# Minibinder variants against a bacterial RNase regulator domain

The binder covered a surface of exposed β-strands, flanking helices and loops on its target, a bacterial regulator of ribonuclease activity B domain-containing protein. Hydrophobic patches lay there among acidic side chains.

Target sequence: METNKASIDATYSQMQQDGWDTSSPLQWGFFFIAKAEEDLMGIYSELVDHDYVVQNVHQDDEGDWTLFVSKTEVLAADKLARRCSAFNELAEAYGAFFDGWDVERLQADEAEQVH

Starting binder, the first baseline: RRLENGYVILSDGRIRVGPALPDDADEHFAILADRAERAIERGDLDNALYTIEFFGRNIERARRDFGVDPERIARYLRRLAEVYARYLEAAARQ

Predicted structure:
């Protein structure tokens, strides 16, 4: 599955217009949907050594299983595009779907390095 | 507020971007159709059916949530019907 880099660039431009610092660490979230919980556990087992935090695993009202993982990092738009492409391939290997991403600004105490 | 690329500003100020249903949703549904067809071709009928169901749910989402015009929705539904017919042929051979 191919990733739409132009759409990611447009999103970054909108984020910057909304006051986001896209060159700083942010909390990036990634979502996967599968027919069974075991497919999601397979996906997570491939992510476990790459510093992802599992935020949520649940079955939704439509019966789909959903995995939400997050990682705090600096992501340039081209790296996010490559990440999404890799996650589409990973999801397909488990019969699952990569269901998008989100981003959250760090809280002031989370952003603090040393004081 | 929901934007055409799935960009949503949540009440807590987070940005959520779902699976892209950009102004050109044609690529999104072509990818889903191709994935279902590959699953049918390799005999993975459980994943083929799940992909077909996901395809149908995303057509409805495109219509309801993103306002994709009825002519494009009709095209996607015809493509889904073609893929489903191939699925049924493959399932009948098992």
């Amino acid at each position: 599955m191919e990733t739409n880099k132009a759409s990611i660039d447009a999103t970054y431009s909108q984020m910057q217009q909304d006051g986001w610092d896209t060159s700083s660490p942010l909390q990036w979230g990634f979502f996967f949907i599968a027919k069974a919980e075991e497919d999601l556990m397979g996906i997570y087992s491939e992510l476990v050594d790459h510093d992802y935090v599992v935020q949520n695993v649940h079955q939704d009202d439509e019966g789909d299983w959903t995995l939400f993982v997050s990682k705090t990092e600096v992501l340039a738009a081209d790296k996010l595009a490559r990440r999404c492409s890799a996650f589409n391939e990973l999801a397909e290997a488990y019969g699952a779907f990569f269901d998008g991403w989100d981003v959250e600004r760090l809280q002031a105490d989370e952003a603090e390095q040393v004081h | 507020r929901r934007l055409e690329n799935g960009y949503v500003i949540l009440s807590d100020g987070r940005i959520r971007v779902g699976p892209a249903l950009p102004d050109d949703a044609d690529e999104h549904f072509a990818i889903l159709a191709d994935r279902a067809e590959r699953a049918i071709e390799r005999g993975d009928l459980d994943n083929a059916l799940y992909t077909i169901e996901f395809f149908g749910r995303n057509i409805e989402r495109a219509r309801r949530d993103f306002g994709v015009d009825p002519e494009r929705i009709a095209r996607y539904l015809r493509r889904l019907a073609e893929v489903y017919a191939r699925y049924l042929e493959a399932a009948a051979r098992q």

All complexes were modeled, and the binding outcomes drawn from them are predictions, not measurements.

## 1. N5→D

The loop mutation N5→D was predicted to be tolerated. Binder N5 had no steady partner, and the aspartate only grazed target A10, so there was apparently little to lose. The baseline stood.

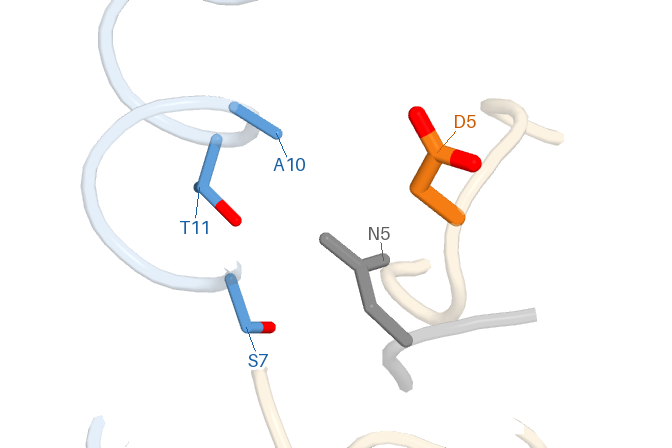
N5→D near target S7, A10 and T11, with the old side chain gray, the new one orange and target residues blue. Each close-up shows one of several predicted models, with close polar atoms joined by dashes; some don't hold up in repeat predictions, and the text doesn't count them.

## 2. V17→I

V17→I, in strand 3, left predicted binding about the same and was not kept. The valine had rested against target W101 and hydrogen-bonded to it, backbone to backbone. In a shifted pose, isoleucine paired with target V103 and leaned on W20, perhaps an even exchange.

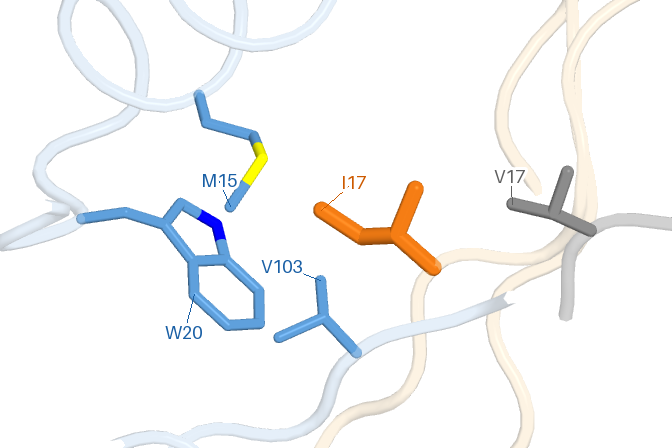
V17→I with target M15, W20 and V103, the old binder overlaid on the new pose.

## 3. I15→R

I15→R was predicted to be tolerated, and the baseline stayed. In strand 3, isoleucine had nestled against target M15, W20 and V103 and paired with the V103 backbone. The binder moved, leaving arginine just brushing target D102. The contacts did not explain why this cost so little.

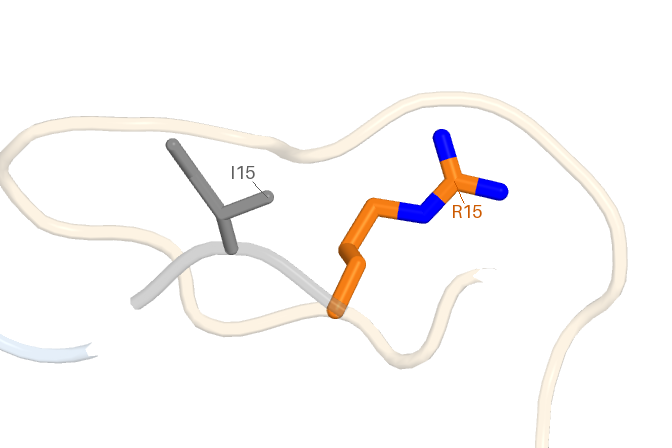
I15→R, with the old binder superimposed on the new pose.

## 4. D24→F + R57→K

Together, D24→F + R57→K were predicted to boost binding greatly. The binder's loop aspartate had lacked a lasting contact, whereas phenylalanine lay against target S7. In helix 2, lysine kept the arginine's salt bridge to target D64 but not to E62. Binder E27 also met target N4, while binder N47 lost its hydrogen bond to target K35.

Trading a negative charge for a nonpolar ring may have suited this acidic target, though neither mutation was tested alone. Both entered the baseline.

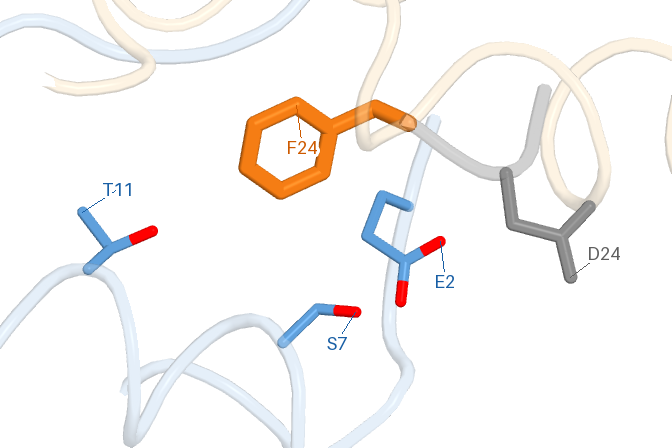
D24→F beside target E2, S7 and T11, the old binder overlaid on the new pose.

## 5. I31→Q

Predicted binding was stronger with I31→Q, which was carried forward. The helix 1 isoleucine had only skimmed target M1 and N88. Glutamine hydrogen-bonded to the target M1 backbone, suggesting that an amide used this spot better than a hydrocarbon could.

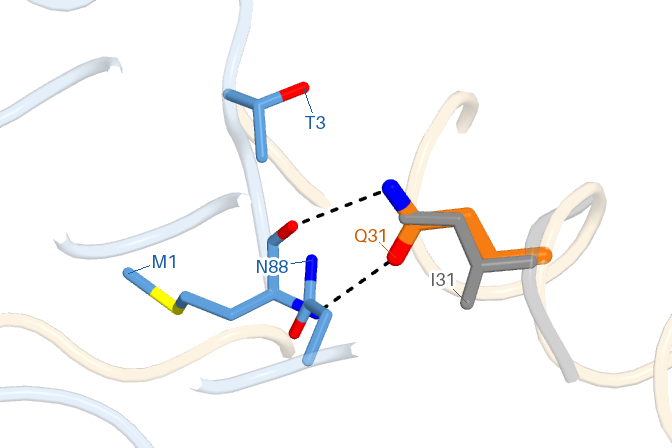
I31→Q with target M1, T3 and N88.

## 6. G18→Y

G18→Y, in the loop after strand 3, was predicted to improve binding and joined the baseline. Glycine had made glancing contact with target M1, D99 and G100, and tyrosine merely grazed D99.

The benefit may have been indirect, since replacing glycine restricts a loop's backbone. Binder P19 moved from target M1 onto G100, binder F24 exchanged target E2 for the hydrophobic I8, and binder E27 gained a hydrogen bond to the target N4 backbone.

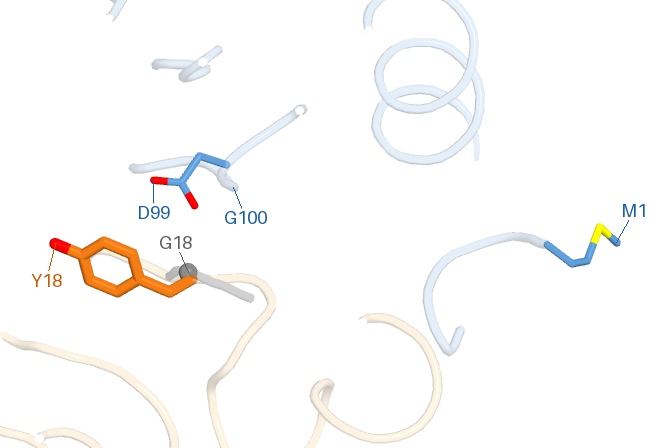
G18→Y near target M1, D99 and G100.

## 7. N5→H

N5→H made little difference to predicted binding and was not adopted. By now, binder N5 lay against target Q14 and hydrogen-bonded to target D18. Histidine both touched and hydrogen-bonded to Q14, plausibly replacing one polar contact with an equivalent.

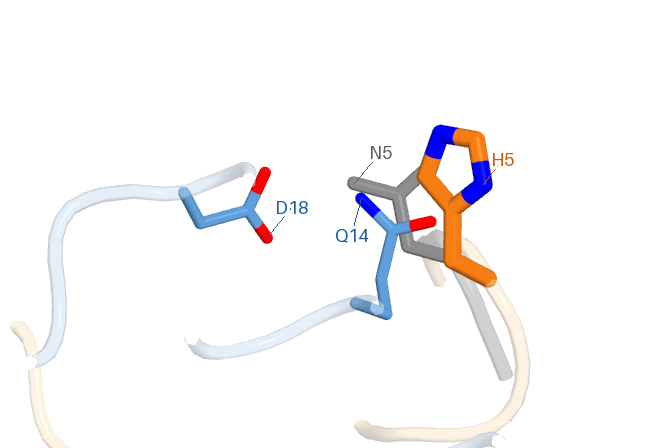
N5→H with target Q14 and D18.

## 8. E27→M

In helix 1, E27→M was predicted to be neutral, so glutamate remained. Methionine gave up the hydrogen bond to the target N4 backbone but settled against target T3 and N4, which may have compensated.

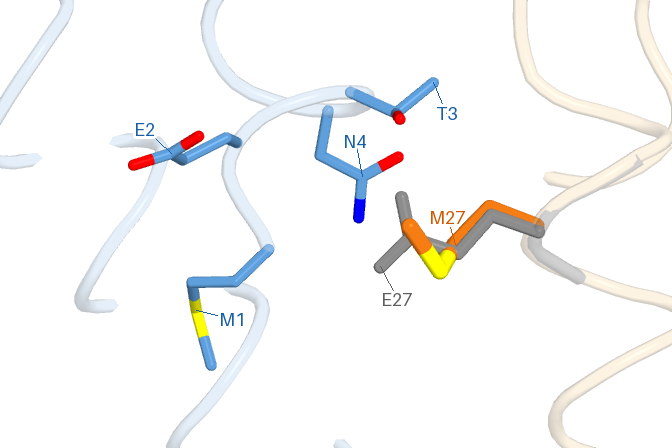
E27→M alongside target M1, E2, T3 and N4.

## 9. I15→V

Predicted binding held steady with I15→V, and the baseline was unchanged. Like isoleucine, valine contacted target M15, W20 and V103 and paired with the V103 backbone. A smaller β-branched side chain seemed sufficient for this hydrophobic patch.

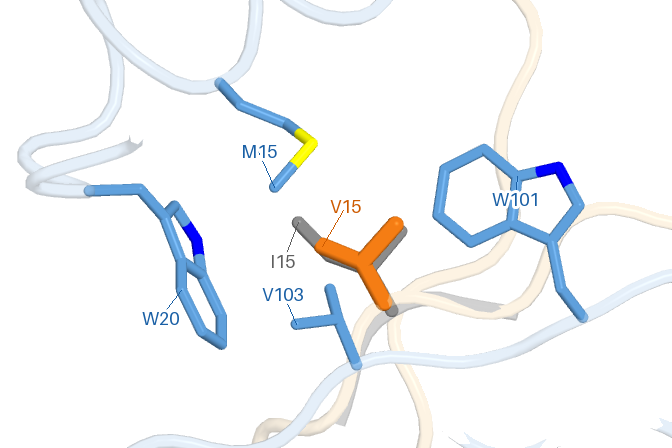
I15→V among target M15, W20, W101 and V103.

## 10. I15→K

I15→K was predicted to impair binding and was dropped. Lysine preserved the backbone pairing and the contacts with target M15 and W20, even adding a salt bridge to target D18. However, it no longer packed against target V103, and binder Y7 lost touch with target M15.

Holding a charge against the hydrophobic patch, with poorer packing, may have outweighed the salt bridge. Arginine had been tolerated in step 3, but on an earlier baseline and in a pose that took it off this patch.

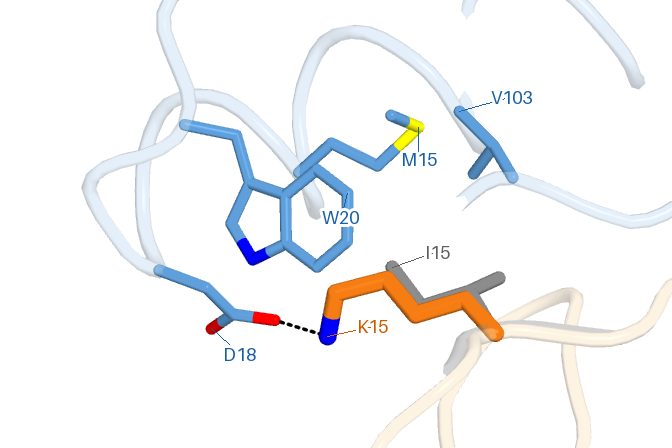
I15→K with target M15, D18, W20 and V103.

## 11. R16→I + V17→L

Predicted binding was far weaker with R16→I + V17→L, and neither was kept. Binder R16 had lain against target F31 and D102, engaging target D99 through a salt bridge and a hydrogen bond to its backbone. Binder V17 had paired with target W101. Neither replacement held a stable contact. The pose shifted, parting binder Y7 from target M15 and D18, and binder I15 from target W20.

Disruption of the strand pairing probably drove the decline, although the two mutations' shares could not be separated.

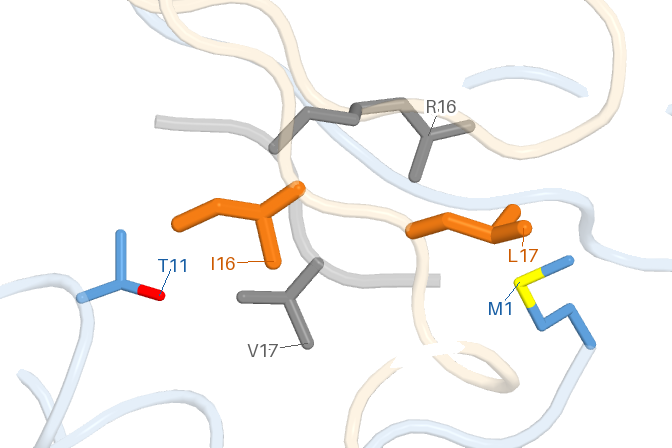
R16→I + V17→L with target M1 and T11, the old binder overlaid on the new pose.

## 12. F54→M

The helix 2 mutation F54→M was predicted to be tolerated, without displacing the baseline. Methionine covered target I33 and F97 as phenylalanine had, implying that this hydrophobic contact did not require a ring.

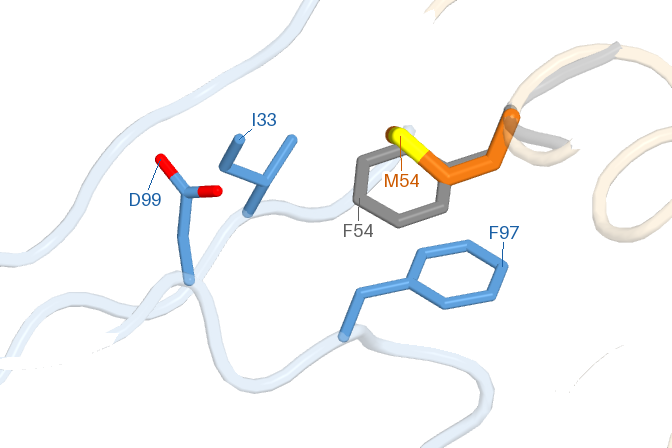
F54→M beside target I33, F97 and D99.

## 13. R35→V + Y50→E

R35→V + Y50→E left predicted binding roughly level and was not retained. In helix 1, valine still touched target E92 but lost the arginine's reach to F97 and the A96 backbone. In helix 2, tyrosine had hydrogen-bonded with target A34, K35 and D64 and lain against F97, whereas glutamate only rested on K35.

Binder L32 also left target F97, while binder Q31 gained a hydrogen bond to target N88. That gain hardly explained how so many losses were absorbed.

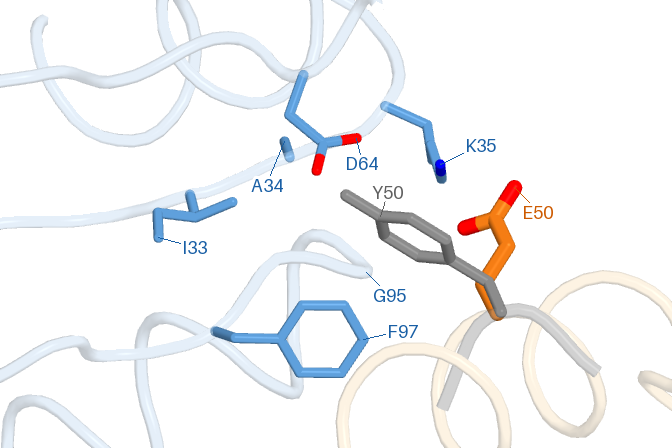
Y50→E with target residues including A34, K35, D64 and F97.

## 14. R14→L

R14→L, in strand 3, was predicted neither to boost nor to diminish binding, so arginine stayed. It had formed a salt bridge with target D102 and lain along V103 and E104. Leucine contacted target D102 and E104 without any charge pairing. New backbone bonding between binder G13 and target R105 may have offset both that loss and the approach of binder E4 to the like-charged target D18.

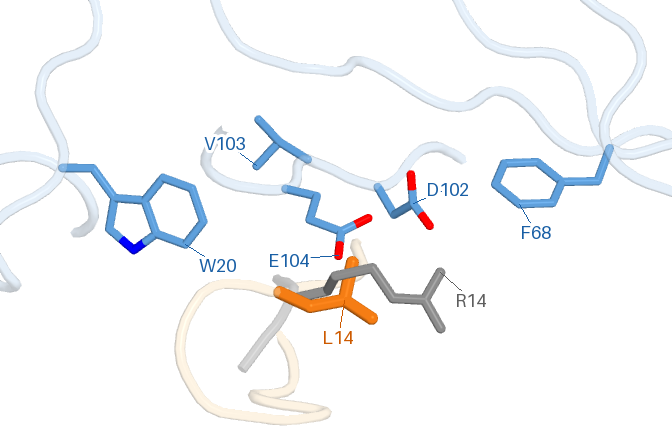
R14→L near target W20, F68, D102, V103 and E104.

## 15. N5→D + N47→R

The pair N5→D + N47→R was predicted to be neutral and was set aside. Aspartate lost the asparagine's contacts with target Q14 and D18, possibly repelled by the latter. In helix 2, binder N47 had scarcely reached target G95, while arginine rested on it and hydrogen-bonded to the target E92 backbone. The effects may have canceled, or both been small.

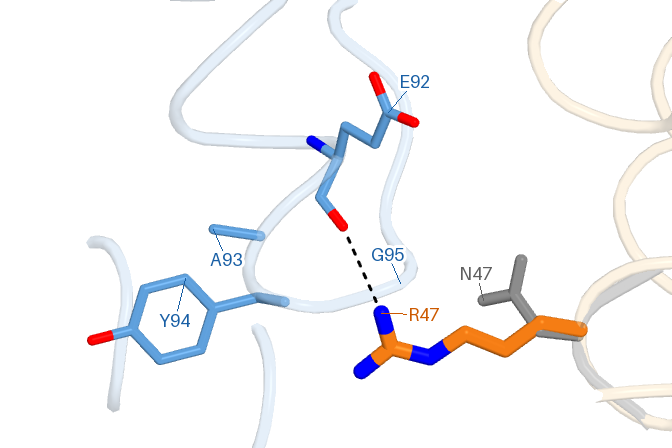
N47→R with target E92, A93, Y94 and G95.

## 16. F54→Y

With F54→Y, predicted binding was essentially unchanged, as was the baseline. Tyrosine stayed on target F97 but traded packing against I33 for a hydrogen bond to D99, apparently an even swap. Farther away, binder P19 and F24 returned to target M1 and E2, respectively, and binder E27 neared the like-charged E2. Binder D23, F24 and E27 lost their respective contacts with target S7, I8 and N4.

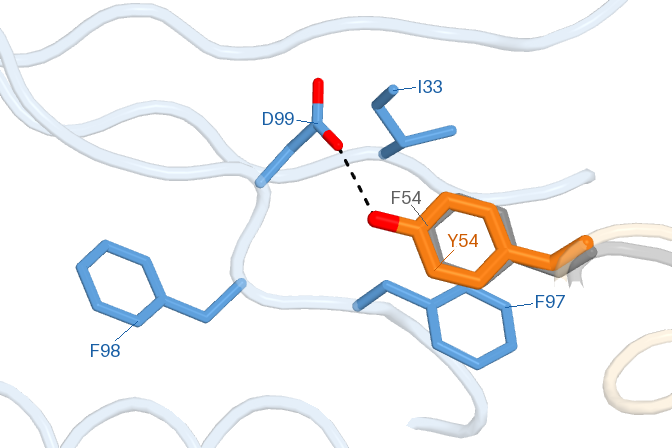
F54→Y beside target I33, F97, F98 and D99.

## The best design and what the target favored

The best variant carried G18→Y + D24→F + I31→Q + R57→K, and its predicted binding was far stronger than the starting design's. Its interface was modeled with confidence, with binder K57 reaching both target E62 and D64.

Final sequence: RRLENGYVILSDGRIRVYPALPDFADEHFAQLADRAERAIERGDLDNALYTIEFFGKNIERARRDFGVDPERIARYLRRLAEVYARYLEAAARQ

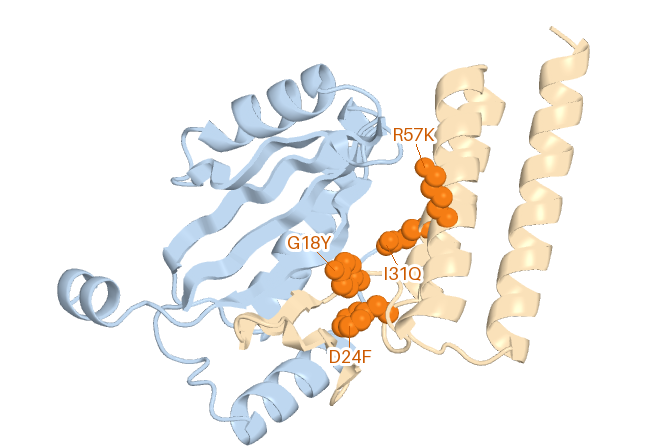
The final complex, with the target pale blue, the binder pale orange and side chains differing from the start as orange spheres.

The predictions favored a binder whose strand 3 paired with target W101 and V103. Isoleucine or valine suited binder positions 15 and 17, though isoleucine at 17 shifted the pose, and arginine at 16 complemented target D99. Near the target's N-terminus, they favored binder Y18 and a hydrogen-bonding Q31, along with an aromatic F24 that was tested only with K57.

The binder's helices covered target F97 through L32, R35, Y50, T51 and F54, bordered by salt bridges from binder R38 and K57. This region was more forgiving: position 54 accepted phenylalanine, methionine or tyrosine, and positions 35 and 50 tolerated joint replacement. The changes to avoid, by these predictions, lay in strand 3: lysine at 15 against the hydrophobic patch, and the combination R16→I + V17→L.